# A nanobody against a helix-turn-helix protein from Aeromicrobium

## The target surface

The surface this nanobody covers is largely helical, with connecting loops and a short stretch of strand. It mixes leucine, valine and isoleucine side chains with arginines, glutamines and a few acidic residues. It belongs to a helix-turn-helix domain-containing protein from Aeromicrobium, and the sequence shown may be a single domain of that protein.

Target: MTAPKPRNPDAITLAEAAQLLGLSQIRVTRLRREGLLTRLDGYPSYSRSDVQAFIDNPWINGRQAALVLGVSHNRVCQLAQDEKIPVHQTASGHRVYRLQQLQVVANARRVRLRGERI

Starting nanobody (VHH): QVQLVESGGGLVQPGGSLRLSCAASGSNFRINFYGWYRQAPGKQRELVAHILSDGSTDYADSVKGRFTISRDNAKNTVYLQMNSLKPEDTAVYYCNERRFRLDLDFDDPGGYYNSWGQGTQVTVSS

The predicted pose of the binder on its target:
Amino acid sequence: MTAPKPRNPDAITLAEAAQLLGLSQIRVTRLRREGLLTRLDGYPSYSRSDVQAFIDNPWINGRQAALVLGVSHNRVCQLAQDEKIPVHQTASGHRVYRLQQLQVVANARRVRLRGERI
Amino acid sequence: QVQLVESGGGLVQPGGSLRLSCAASGSNFRINFYGWYRQAPGKQRELVAHILSDGSTDYADSVKGRFTISRDNAKNTVYLQMNSLKPEDTAVYYCNERRFRLDLDFDDPGGYYNSWGQGTQVTVSS
């Protein structure tokens, strides 16, 4: 069955989303099931702008967050538990972080903690 | 495959300057983290500087005020400007790339890929 040309210019197929992300279709489906990508109603069922936003500002895990914040992974867990950094939980309960949000926090922490010159 | 190619090392007198370059050949340069590490003879490899995707930087205490890391997203290149060089800066300098995994593999505790260059020698002596 061939799909008609999209009526929504932002709508893309699973295969196109996978190509843009550089991931398998199975991996893209997993991101959607975890609530990290939106599935549109109808066909094609992915958004080009949503996929591009994920590429530009990805969700990252706790070990990546530790690198961004310059702290141990255990410290990331403590900060998230104490609500000192923004955190999101996936549908399966894993903690994930928005890269750009954490970069803002990391920069603010470096200035306050190290007393960097302005 | 990602390749990191360092250049710009050499022999320099104390107080001199060098600029190291690291050309990255992989995709998604803009969102990756890059760093410079160094290893002197008989010592462990240590972080010198790193630069995040938003341009934020961090430095080892021993090089603050003397070294500057920067990136050029158009050229997929990371730089280390080294000023006021001292004999203790003598080492092999390595470029490092930390590539974020977009698939968020929750069963793998790593969450990113590391790549290293081959290194470039910096020697500071009279």

All structures and binding outcomes here are computed predictions, and no experiment backs them. Residues are numbered sequentially along each chain, without an antibody numbering scheme. Each round edits the running best and is compared with it.

## The CDR3 flank and CDR1

When introduced into the starting binder, G110N improves predicted binding. The starting design has no reliable placement on the target, and the new CDR3 asparagine makes no consistent contact with it, so contacts do not explain the gain. Replacing a flexible glycine may help to restrain the loop. G110N is carried forward.

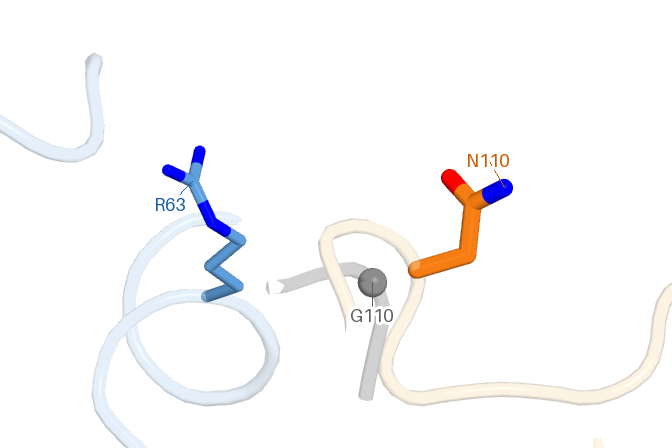
G110N is shown with target R63, with the old residue in gray, the new one in orange and the target in blue. Each close-up shows one of several predicted models, with close polar atoms joined by dashes; the discussion ignores those that don't recur across predictions.

Set against the running best, the F33L variant is predicted to bind more weakly. In CDR1, F33 rests against target V68, whereas the leucine variant cannot be placed reliably. Leucine is still hydrophobic, which suggests that the size or flat face of the ring matters here. F33 stays.

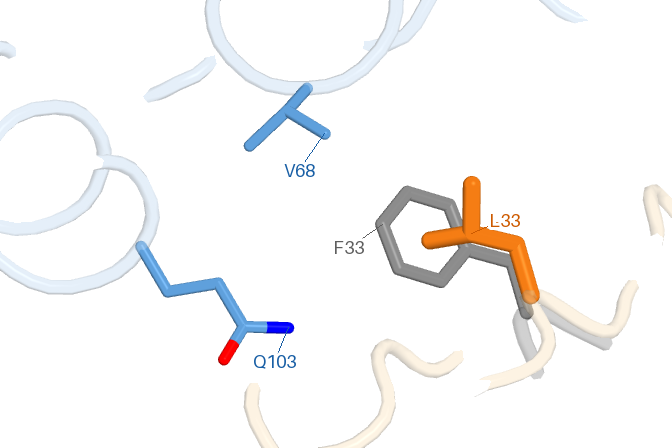
F33L is shown with target V68 and Q103.

## The middle of CDR3, and CDR2

The predicted effect of F106T on binding is a reduction. Binder F106 lies against target R30 and E34, which are helical, and T90, H94 and V96, which are in strands. With threonine, the binder has no dependable docking position. A small polar side chain probably cannot span this site, and the edit is dropped.

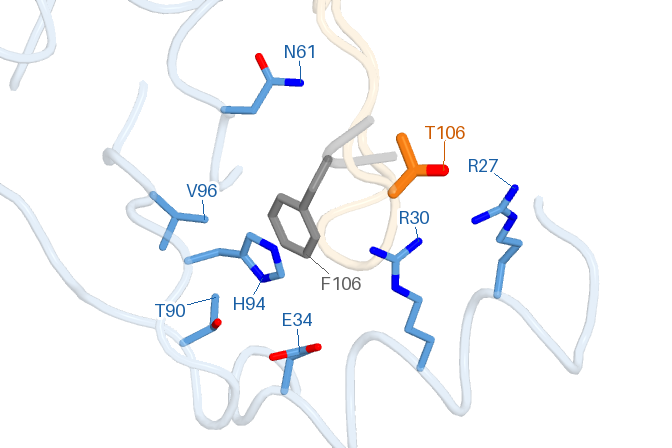
F106T is laid onto the earlier design's pose, among target residues including R30, E34, T90, H94 and V96.

With L104F, predicted binding deteriorates. Binder L104 nestles against target L31, W59, I60 and N61, but the phenylalanine variant has no well-defined bound position. Although the patch is mostly hydrophobic, it may lack room for a rigid ring. The edit is not kept.

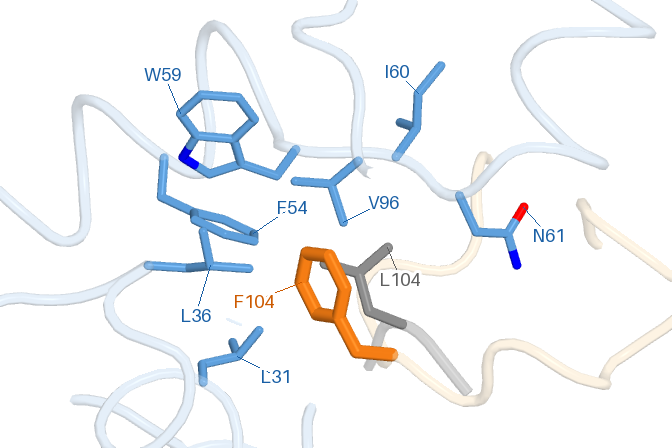
L104F is shown with target residues including L31, W59, I60 and N61.

The S56Y variant is predicted to perform better than the running best. In CDR2, S56 hydrogen bonds to target R110, and tyrosine exchanges that bond for packing against the same residue. An aromatic ring offers arginine a broad surface to lie on, which plausibly outweighs the lost bond. S56Y joins the running best.

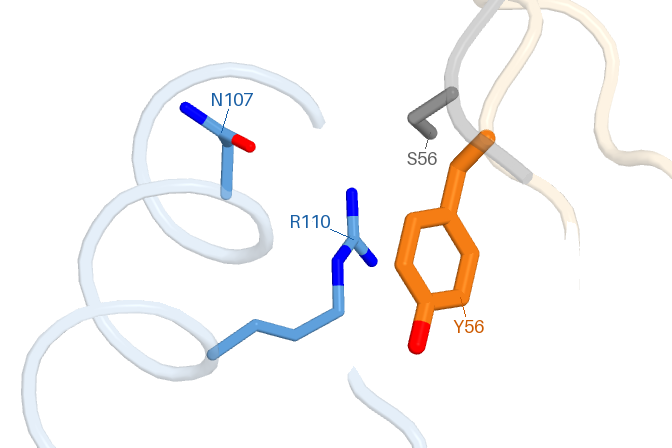
S56Y is shown with target N107 and R110.

The next round brings L104A, and predicted affinity improves. The leucine's contacts with target L31, W59, I60 and N61 give way to a backbone hydrogen bond with target R27. Binder D105 gains a salt bridge to target R30 and a backbone hydrogen bond to target N61, while binder F106 is drawn against target E34. Binder L102 leaves target F54, and binder D103 leaves target R27. Since phenylalanine fares worse here, a small residue probably lets the loop seat its neighbors better. L104A is kept.

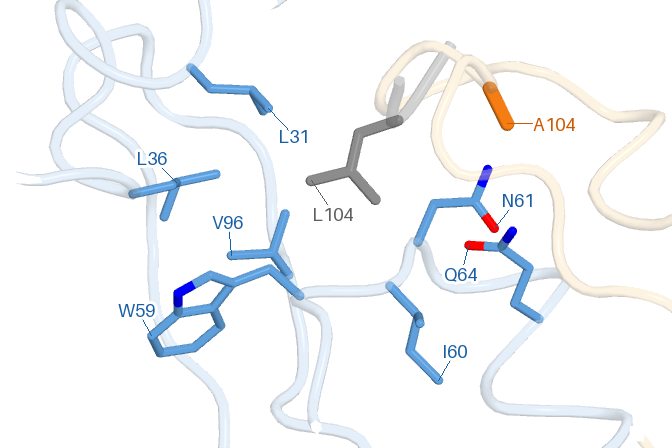
L104A is shown with target residues including L31, W59, I60 and N61.

## CDR3 across the polar and hydrophobic patches

Introduced together, D105T and G111A impair predicted binding. Threonine keeps the backbone hydrogen bond to target N61 but gives up the aspartate's salt bridges to target R27 and R30. Binder A111 retains the backbone bond to target Q64 and adds packing against target R63 and Q64. Elsewhere, the binder's own R30 pairs with target D56, and binder A104 loses its bond to target R27. The missing negative charge is the likeliest cause, though the pair does not isolate it. Neither edit is carried forward from this round.

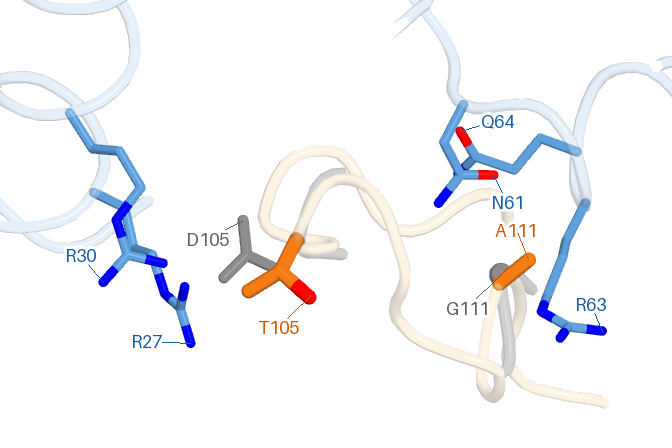
D105T and G111A are shown with target R27, R30, N61, R63 and Q64.

The Y112V variant and the running best are predicted to bind about equally well. Tyrosine and valine each contact target L67, so a modest hydrophobic side chain appears sufficient. The running best is unchanged.

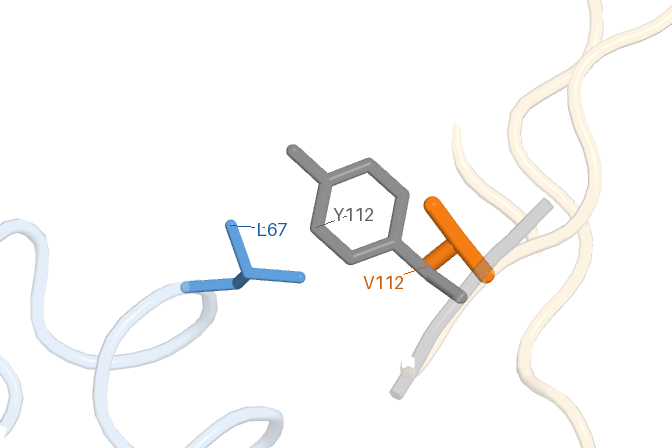
Y112V is shown with target L67.

The computed effect of L102D with F106Q is a large reduction in binding. Binder L102 sits against target L23 and P58, and binder F106 covers target R30, E34, L36, T90, H94 and V96. The variant cannot be docked with any certainty. Burying a charge on a nonpolar patch and replacing a ring with an amide could both be costly, but their shares cannot be separated. Both edits are dropped.

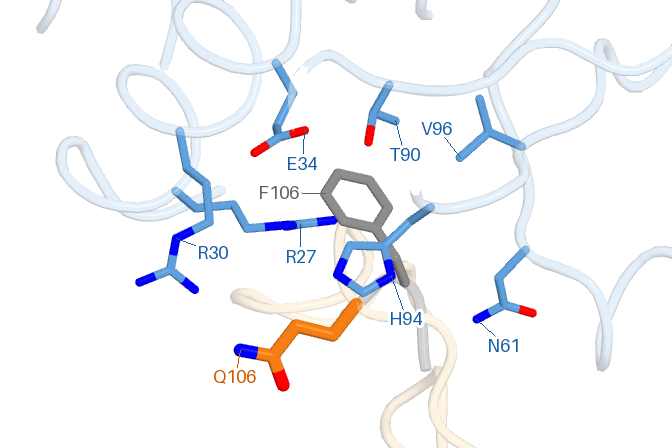
F106Q is shown with target residues including R30, E34, T90, H94 and V96.

With F106L, modelled binding falls below that of the running best. The binder shifts, and the leucine meets target N61 instead of the site the ring occupied. Binder D103 gains contact with target R27, while binder A104 loses its bond to that arginine and binder F100 leaves target L99. Taken with the threonine result, this suggests that the site needs aromatic size and shape as well as hydrophobicity. F106 stays.

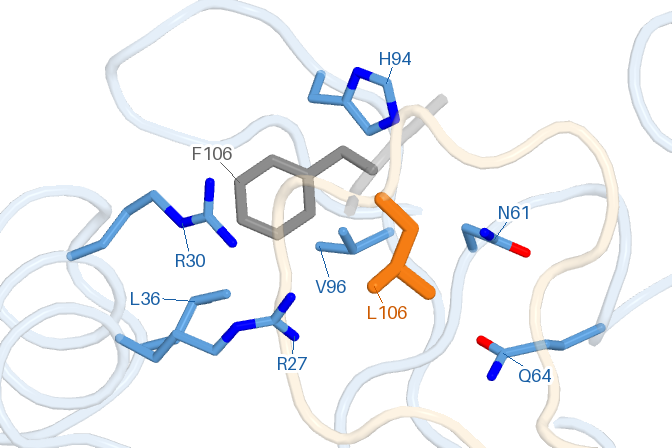
F106L is shown with target residues including R30, L36, N61, H94 and V96.

The F100A variant is predicted to perform far worse than the running best. Binder F100 lies across target Q64, V68 and L99, and with alanine no reliable complex emerges. A methyl group presumably leaves too much of this helical surface uncovered. The edit is discarded.

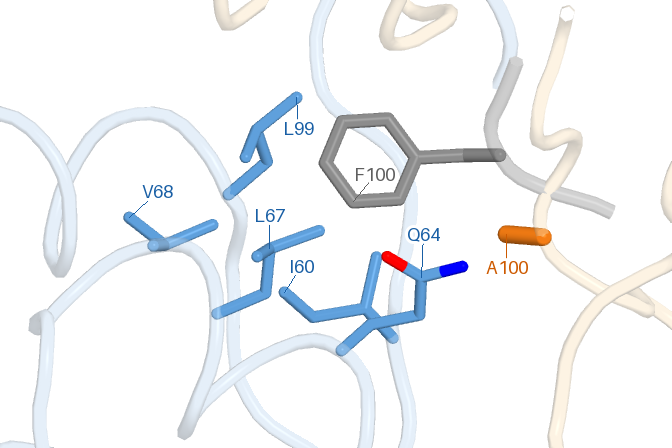
F100A is shown with target I60, Q64, L67, V68 and L99.

This round pairs R101H with D108E, and predicted affinity worsens sharply. Binder R101 and D108 make backbone hydrogen bonds to target Q64 and N61, respectively. The histidine only grazes target Q64, and the glutamate only skims target N61 and R63. Binder F100 also loses target L99, and binder A104 its bond to target R27. New contacts from binder R30, L102 and D103 to target D56, F54 and R27, respectively, do not compensate. The loop's shape seems disturbed, through either edit or both, and neither is kept.

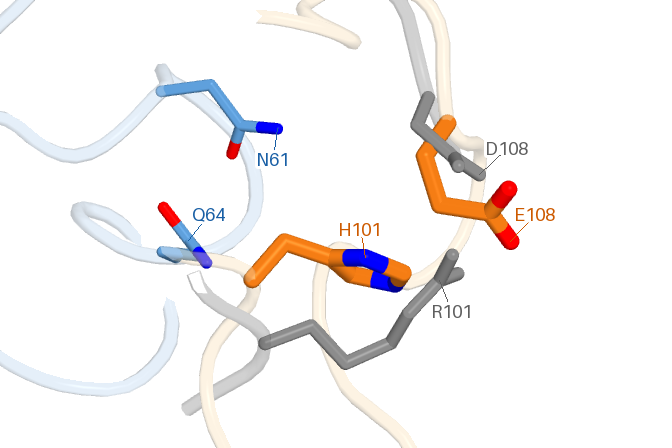
R101H and D108E are shown with target N61 and Q64.

When introduced into this binder, F100L leaves predicted binding about the same. The ring's contacts with target Q64, V68 and L99 become leucine contacts with target I60 and Q64. Beside the alanine result, this suggests a need for hydrophobic bulk, with aromaticity optional. The running best retains F100.

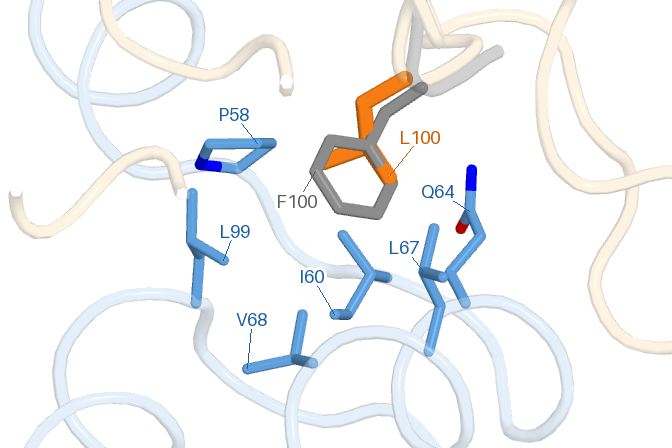
F100L is shown with target residues including I60, Q64, V68 and L99.

## CDR2 and the length of CDR3

Compared with the running best, the variant with D54H and L102D is predicted to bind far more weakly. In CDR2, D54 contacts target Q103 and forms a salt bridge with target R110, which histidine cannot reproduce. L102D again puts a charge where leucine meets target L23 and P58. The variant has no trustworthy placement, and both edits are dropped. L102D is common to two large losses, but it is not tested alone in either.

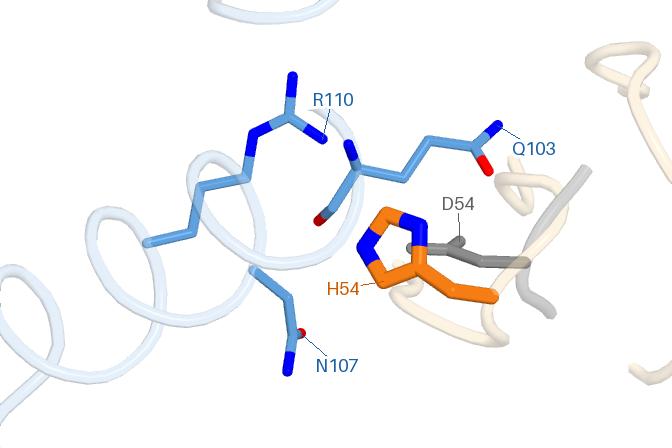
D54H is shown with target Q103, N107 and R110.

The effect of R101Q, judged against the running best, is a reduction in predicted binding. The backbone hydrogen bond to target Q64 survives, so the local contact does not explain the loss. Elsewhere, binder I31 leaves target D56, binder F100 leaves target L99, and binder D105 loses its salt bridge to target R27, although binder R30 gains one to target D56. Binder R101 may support the loop indirectly, and it stays.

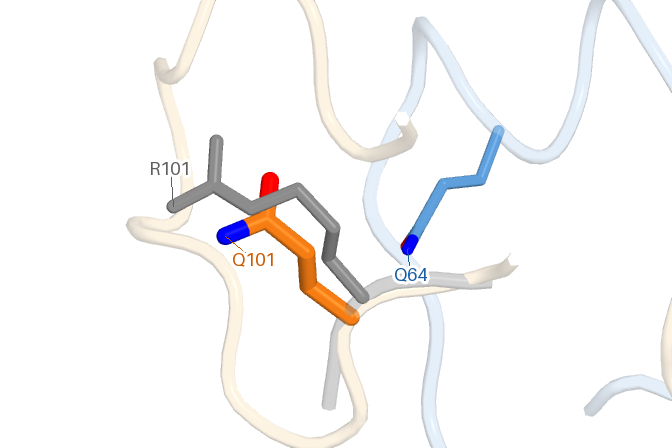
R101Q is shown with target Q64.

With R98I and G111A, predicted binding improves over the running best. Binder R98 leans on target L67, which the isoleucine scarcely reaches. Binder A111 keeps the backbone hydrogen bond to target Q64 and adds packing against it. Binder R30 gains a salt bridge to target D56, while binder F100 loses target L99. Added packing, a stiffer loop or less positive charge facing an arginine-rich target could each help, so neither edit takes sole credit. Both are carried forward.

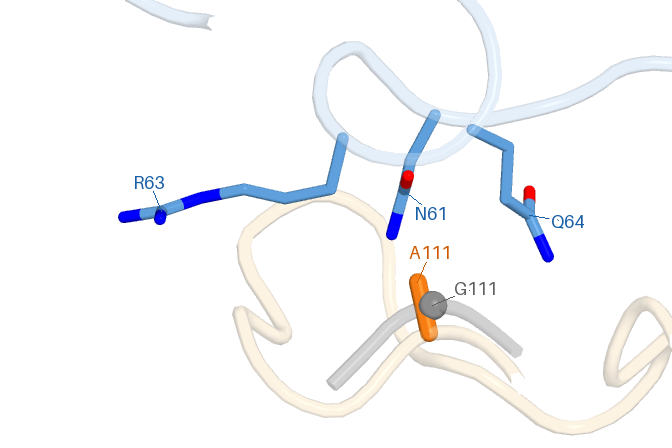
G111A is shown with target N61, R63 and Q64.

The variant with L52K and Y112V is predicted to outperform the running best. In CDR2, L52 only brushes target R110, whereas lysine hydrogen bonds to the backbone of target L67 and V68. Its ammonium group suits backbone carbonyls, though it also sits near the like charge of target R110. Binder V112 keeps only a faint contact with target L67, and binder F100 loses contact with target I60. Because Y112V alone is neutral in an earlier design, the lysine is the likelier source of the gain. Both edits are kept.

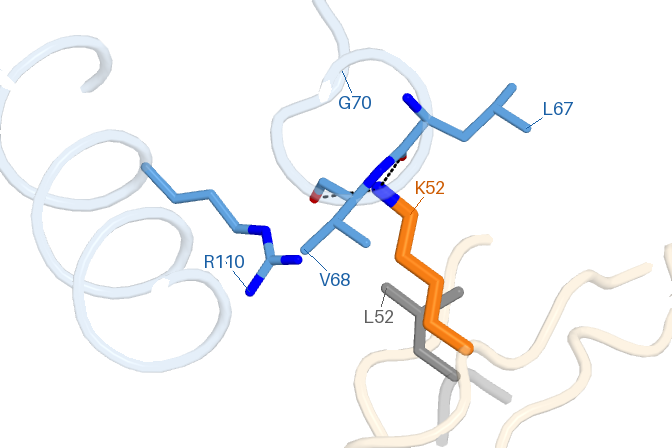
L52K is shown with target L67, V68, G70 and R110.

This round combines F106E with D108N, and predicted affinity drops steeply. The ring's contacts with target R30, E34, L36, T90, H94 and V96 vanish, as does the backbone bond from binder D108 to target N61. Neither new residue holds a lasting contact, and the binder shifts. Binder F100 trades target L67 for I60 and L99, binder I31 gains target D56, and binder F33 and D54 lose target L67 and Q103, respectively. The result fits the other replacements of F106, though D108N may contribute. Neither edit is kept.

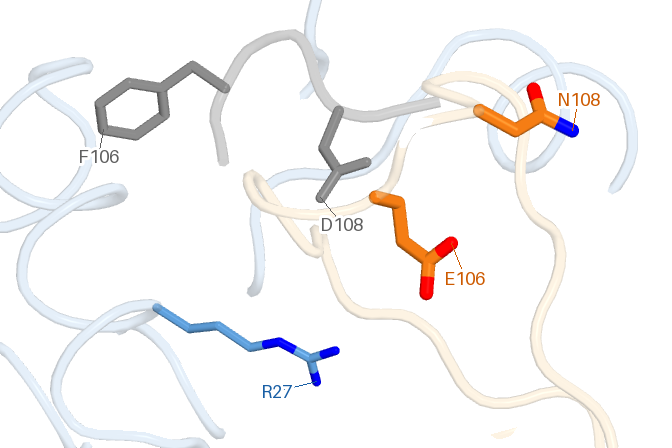
F106E and D108N are shown with target R27, with the old binder laid onto the new pose.

## The whole interface

The best design overall carries L52K, S56Y, R98I, L104A, G110N, G111A and Y112V. It is predicted to bind far better than the starting nanobody, and its interface is modelled with confidence.

Final design: QVQLVESGGGLVQPGGSLRLSCAASGSNFRINFYGWYRQAPGKQRELVAHIKSDGYTDYADSVKGRFTISRDNAKNTVYLQMNSLKPEDTAVYYCNEIRFRLDADFDDPNAVYNSWGQGTQVTVSS

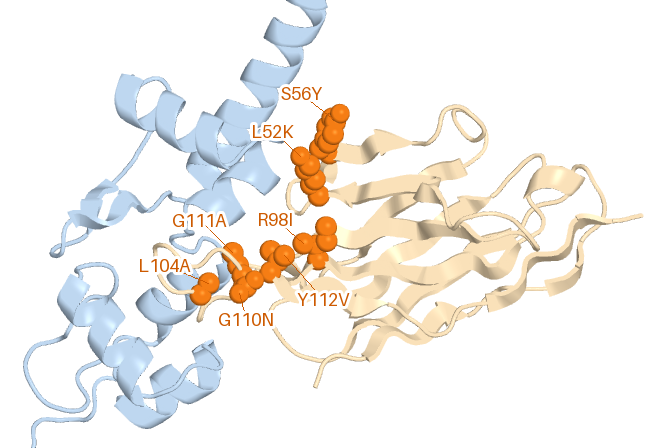
The final complex shows the target in pale blue and the binder in pale orange, with side chains that differ from the start as orange spheres.

## What this surface favors

The predictions favor a CDR3 with well-fitted hydrophobic anchors. Binder position 106 prefers phenylalanine for the site around target L36, H94 and V96. Binder position 100 needs bulk near target Q64, from phenylalanine or leucine. Binder L102 suits target L23 and P58, although the evidence comes only from paired edits. Binder position 104 does best with the small alanine.

Polar contacts surround these anchors. The favored design sets binder D105 against target R27 and R30, and makes backbone hydrogen bonds from binder R101, A104, D105, D108 and A111 to target R27, N61 and Q64. In CDR1, it keeps aromatic F33 over target L67 and V68. In CDR2, K52 reaches the backbone of those same residues, while acidic D54 and aromatic Y56 engage target R110.

On the binder, the predictions argue against smaller or polar residues at 106, alanine at 100, leucine at 33, a ring at 104 and, less certainly, a charge at 102 or loss of the acids at 54 and 105. They also favor leaving R101 and D108 in place, since a residue that bonds through its backbone may still need its side chain to shape the loop.